The target is a hemerythrin-like domain-containing protein from Lentisphaerota.

Target sequence: MKTIYSTVRGASMKYVKIEWESELDTGIGVIDRQHREFIRLVNTLLDSSIKSEDNEIILDSFSFLRYYIVEHFSMEESAMRAYDYPQYGMHKNIHDSFRKEIEGMDMALKMNKSPHETAIKLNYVIVNWFVNHIKVEDHRLCKFLEARAAEKHEVLSDKLNTIVSSFFRSSPAFSTLQ

Starting binder: MFRSFFDRLFFRFLAHTVQRRRREGRLDRERAKRRAEKYPNGEEARRLIDRVGQDEDPEELLERFE

The two are predicted to dock like this:
């Protein structure tokens, strides 16, 4: 956790962008790329919340962040199933708990007449959770996936890219945002 | 056309959101385009925003979108 949230006391507040740190690297390119895109999304929302005058832009940006996270979880769960990950149930339960939390955050934000400051706070809550999740649960998963793929004589990246492609053909997950 | 995980989700989210707002009579095209400028592929997003019809299935549109 190299990122510092700057809290300048007074009339204005300084924010610090979330920077990638090497401890986030799982070693699996498909997974690491999706985690890097998550970091970029949270920084985009931070920038929008500080600079944007339009509430709807903030709300849409948060809704897309939620959509991205939910679909990223689903992709990881598909990989867990494809390789018979023994901790699938526990890892998915952690995902499901956070899916419920971010749904509640999204609903609360939509009811807020002045969402900018709340969106900043929620964004940092999400980042703190996500960073800890990567360092513990996703690293454990990724170590298993590498070992299992090697045991099966498979190129893990090829398998994960296939899972990503199949994911978009089989599930219109967007309906869960209606 | 949509190659990355991020791009596929972004354009799906955009198409469904724009279509819903057009159907509800509350689409602001300029606001939608300003949102799209915050992300990669903003020019493709602007084209998508202009093409989404209120009665069109967004998934069918995305299959044809260039």

Every structure and every effect on binding described here is predicted by computation, not measured.

The first step is F13I. In the binder's first helix, F13 packs against the target's S63, F64, Y67, F174 and L177. With this substitution, binding would probably be severely compromised. The variant has no reliable pose, so its contacts are unknown. A short, branched isoleucine likely cannot replace a flat ring among these aromatic neighbours. The starting design remains the template, the best design so far, on which each step builds.

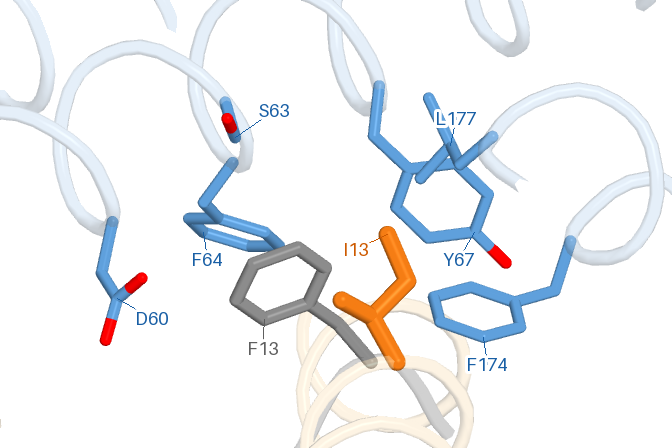
F13I laid onto the earlier design's pose, with the old side chain gray, the new one orange and target residues, including F64, Y67 and F174, blue. In every panel, a dashed line is a polar contact in that particular model; the text goes by what most predictions agree on, which may be fewer bonds.

Next comes R34F, in the binder's second helix, where the arginine only grazes the target's D54. The model suggests that this leaves affinity about where it was. The new ring rests on the target's I57, but a hydrophobic contact at this edge seems to add little. R34 stays.

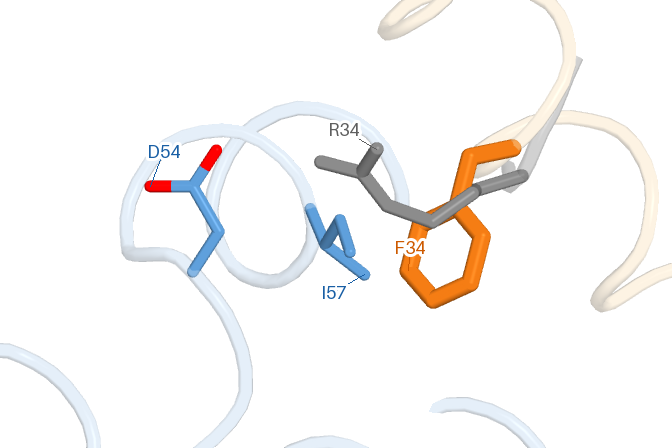
R34F beside the target's D54 and I57.

F6K replaces a first-helix ring that lies against the target's E37, R40, L41, F64 and Y68. Binding is predicted to stay flat. Lysine keeps these partners except R40, and a backbone hydrogen bond forms with E37. Its long carbon stem may stand in for the ring. The template is unchanged.

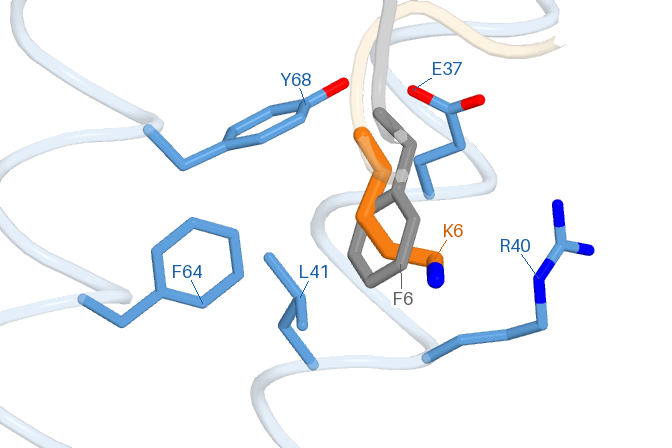
F6K among the target's E37, R40, L41, F64 and Y68.

F6L puts leucine into that same site. Binding would probably be largely untouched. Leucine makes the same contacts as lysine, including the backbone hydrogen bond, which suggests that this position needs some nonpolar bulk but not necessarily a ring. The template keeps F6.

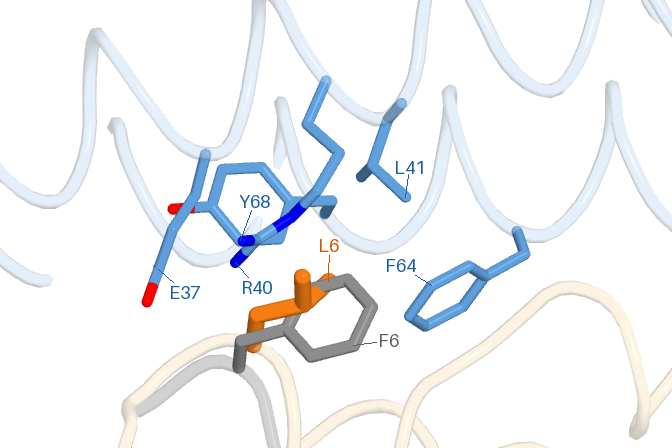
F6L with the target's E37, R40, L41, F64 and Y68.

One helical turn along, L9F enlarges a leucine that sits among the target's F64, Y67, Y68, E71 and F168. The model puts affinity far lower than before. The phenylalanine reaches the target's F167 and S171 but loses F64 and Y68, and the binder's Y39 also comes away from F64. The ring is probably too big to settle where leucine does, so L9 stays.

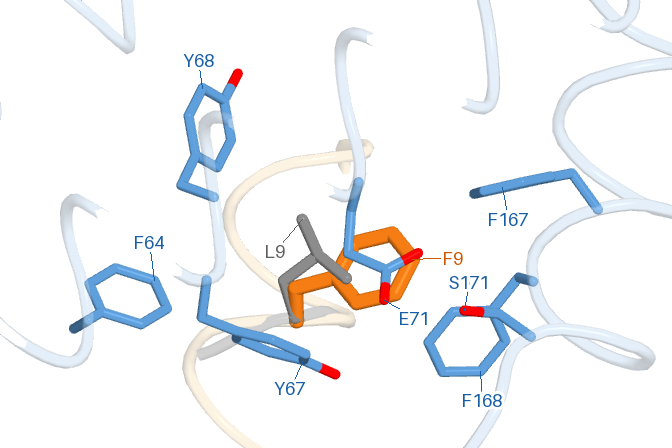
L9F amid the target's F64, Y67, Y68, F167 and F168.

K38R alters a second-helix lysine that leans on the target's S48. Binding is expected to hold level. Arginine trades S48 for a salt bridge with the target's E53. Such a pair may gain little when water competes for both charges, and the substitution is not kept.

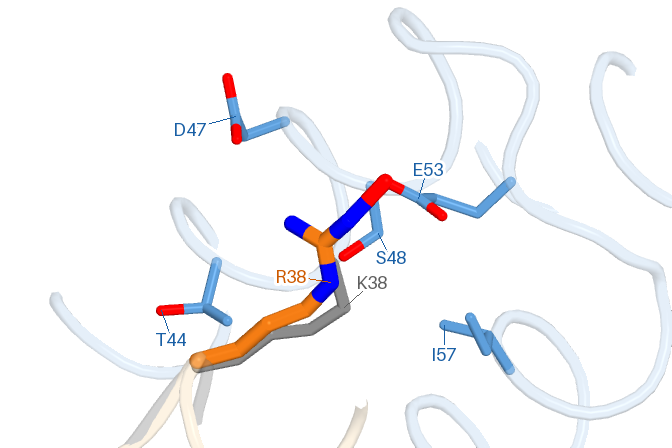
K38R near the target's S48, E53 and I57.

F5A trims a first-helix ring that touches the target's Q34, Y68, E71, H72, M75, F167 and F168. Binding would probably be greatly weakened. Alanine reaches only F168, and the binder's R8 loses its own contact with that residue. The ring appears to be an anchor, filling a largely hydrophobic pocket that a methyl group leaves empty. F5 stays.

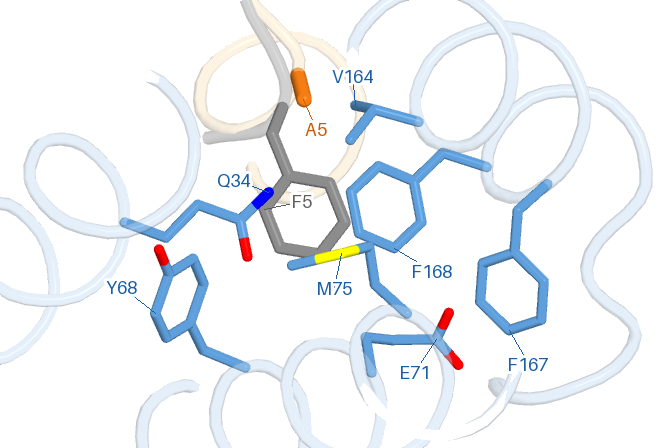
F5A with the target's Y68, M75, F167 and F168.

K38L returns to the lysine resting on the target's S48. The model suggests that affinity ends up higher than before. Leucine only brushes the target's T44, S48, I57 and S61, and the binder's R35 loses a salt bridge to the target's E56, so the contacts do not explain the gain. Perhaps this mostly uncharged patch prefers a neutral side chain to lysine or arginine. K38L joins the template.

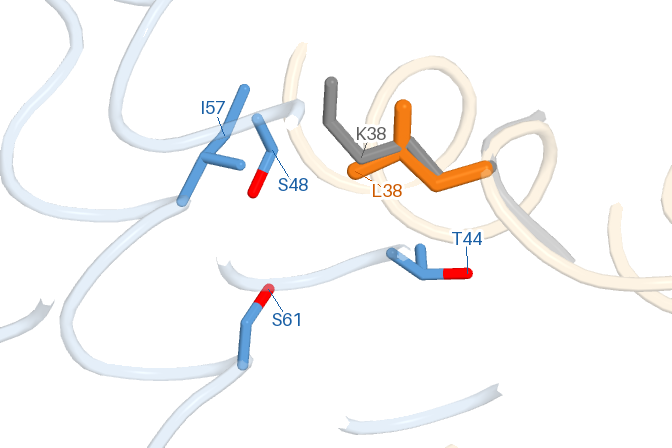
K38L facing the target's T44, S48, I57 and S61.

R35F changes a second-helix arginine that, in this template, packs against the target's I57 and D60. Binding is predicted to go up. Phenylalanine keeps both contacts and adds S61, while the binder's F13 regains a contact with the target's F174 that was lost with K38L. Despite the acidic residues nearby, a flat nonpolar ring seems to cover this stretch of target helix better. R35F is carried forward alongside K38L.

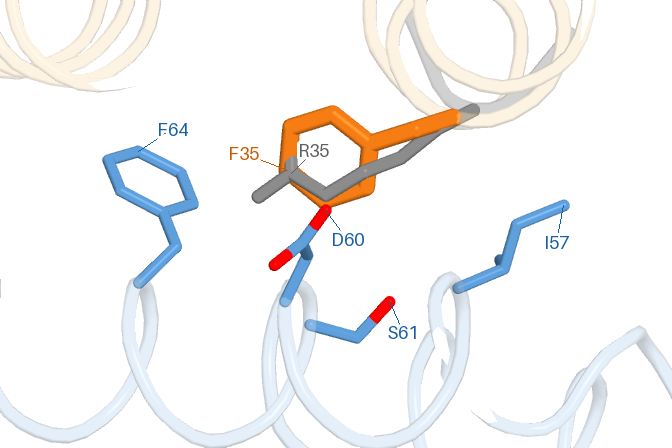
R35F against the target's I57, D60, S61 and F64.

D55G removes a side chain from a binder loop that has no lasting contact with the target. Binding would probably be much the same. Glycine makes no steady contact either, and although the binder's R34 picks up a salt bridge to the target's D54, the loop position seems too remote to matter. D55 stays.

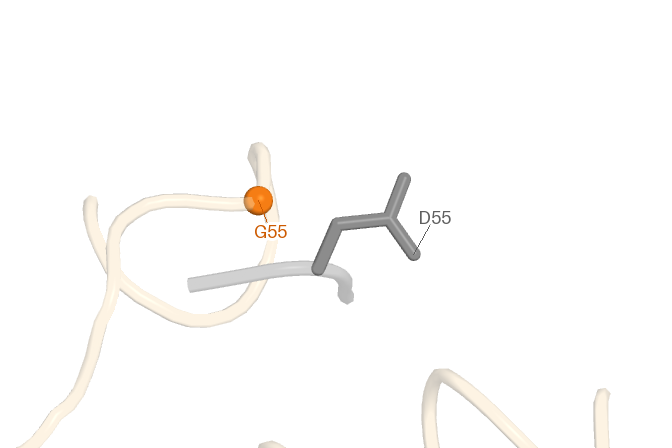
D55G, with the old binder laid onto the new pose and no target residue close enough to draw.

E30A shortens a second-helix glutamate that also lacks a steady partner on the target. Modelled affinity remains about where it was. Alanine likewise stays clear of the target, and the loss of a hydrogen bond between the binder's R20 and the target's Q178 has no apparent cost. The template keeps E30.

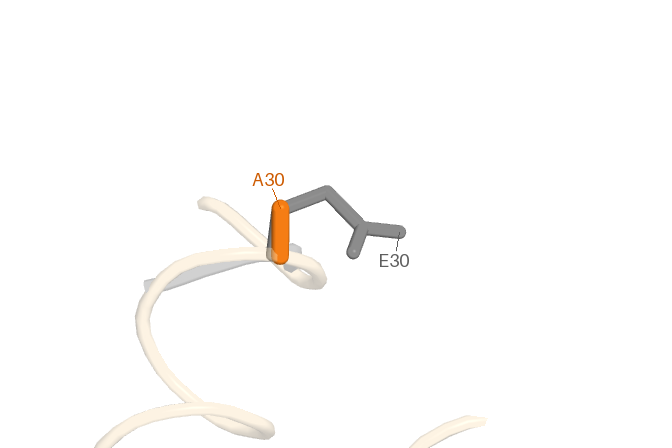
E30A, with no target residue near enough to show.

H16Y swaps a first-helix histidine that rests on the target's F174. Binding is expected to stay flat. Tyrosine adds the target's L177, but other contacts slip, including binder F13 with target F174 and binder F35 with target I57. The gains and losses may cancel, and H16 stays.

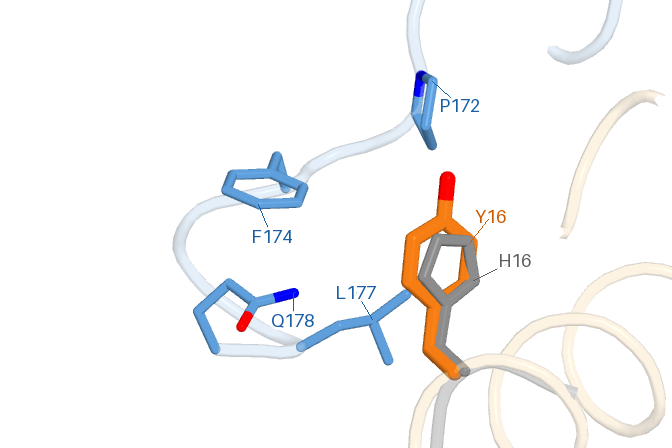
H16Y beside the target's F174 and L177.

L9H revisits the leucine that now packs against the target's Y67, Y68, E71 and F168. Binding would probably be little affected. Histidine gives up Y68 and F168, but touches F167 and forms a hydrogen bond with Y67. Its smaller ring and that polar bond may explain why it is tolerated where phenylalanine, on the starting design, was not. The template retains L9.

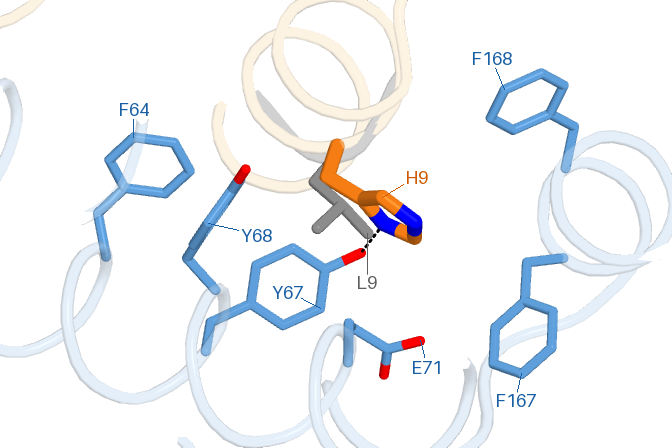
L9H among the target's Y67, Y68, E71 and F167.

R34M replaces an arginine that, in the current template, lies on the target's I57. The model suggests no real change in affinity. Methionine touches I57 too, while the binder's F35 loses it. As with phenylalanine, a nonpolar side chain here seems to offer no advantage, and R34 stays.

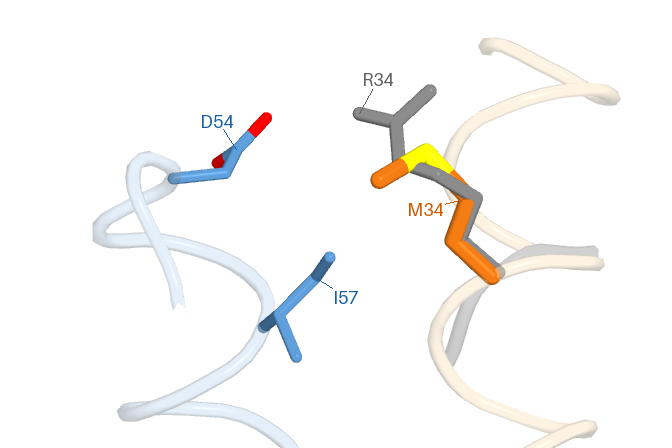
R34M next to the target's D54 and I57.

F35K puts a positive charge in place of the ring covering the target's I57, D60 and S61. Binding is predicted to go down. Lysine forms salt bridges with the target's E56 and D60 and still touches I57, but loses S61, and the binder's R31 loses packing against the target's D54 and I57. Since both lysine and arginine trail phenylalanine, nonpolar coverage probably counts for more here than charge pairing. F35 stays.

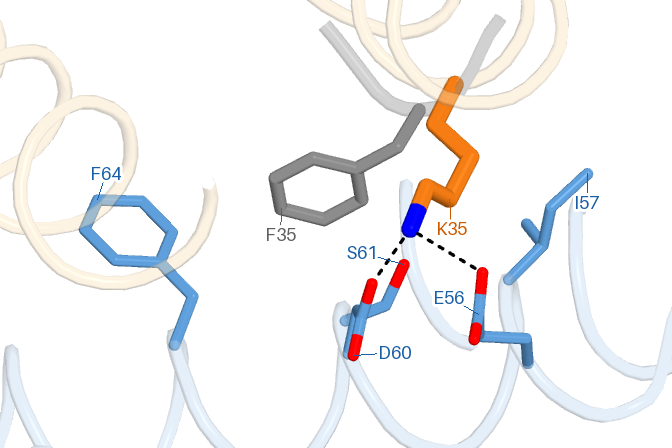
F35K with the target's E56, I57, D60 and S61.

The best design overall carries R35F and K38L. It has a confidently modelled interface and is predicted to bind far better than the starting binder.

Final binder: MFRSFFDRLFFRFLAHTVQRRRREGRLDRERAKRFAELYPNGEEARRLIDRVGQDEDPEELLERFE

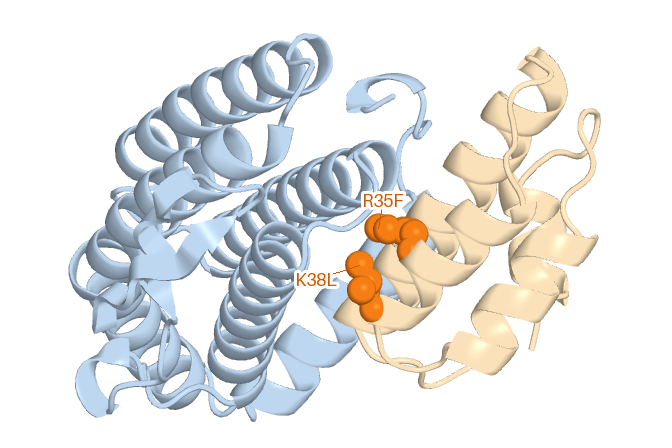
The whole final complex, with the target pale blue, the binder pale orange and the side chains that differ from the start as orange spheres.

For this target, the predictions favor a binder whose first helix presents a hydrophobic face to the aromatic surface formed by the target's F64, Y67, Y68, F167 and F168. Binder positions 5 and 13 appear to carry the interface, and both favor phenylalanine: alanine at 5 and isoleucine at 13 are costly. Position 9, between them, suits a medium-sized leucine or histidine, and phenylalanine is best avoided there. Position 6 is more forgiving, accepting phenylalanine, leucine or lysine.

On the binder's second helix, the predictions favor phenylalanine at 35, over the target's I57, D60 and S61, and leucine at 38. Lysine and arginine do less well at both, even when they form salt bridges. The binder's R21 and R31 do pair with the target's acidic patch of D54, E56 and D60, though their contribution is untested. The substitutions tried at binder positions 16, 30, 34 and 55 make little predicted difference.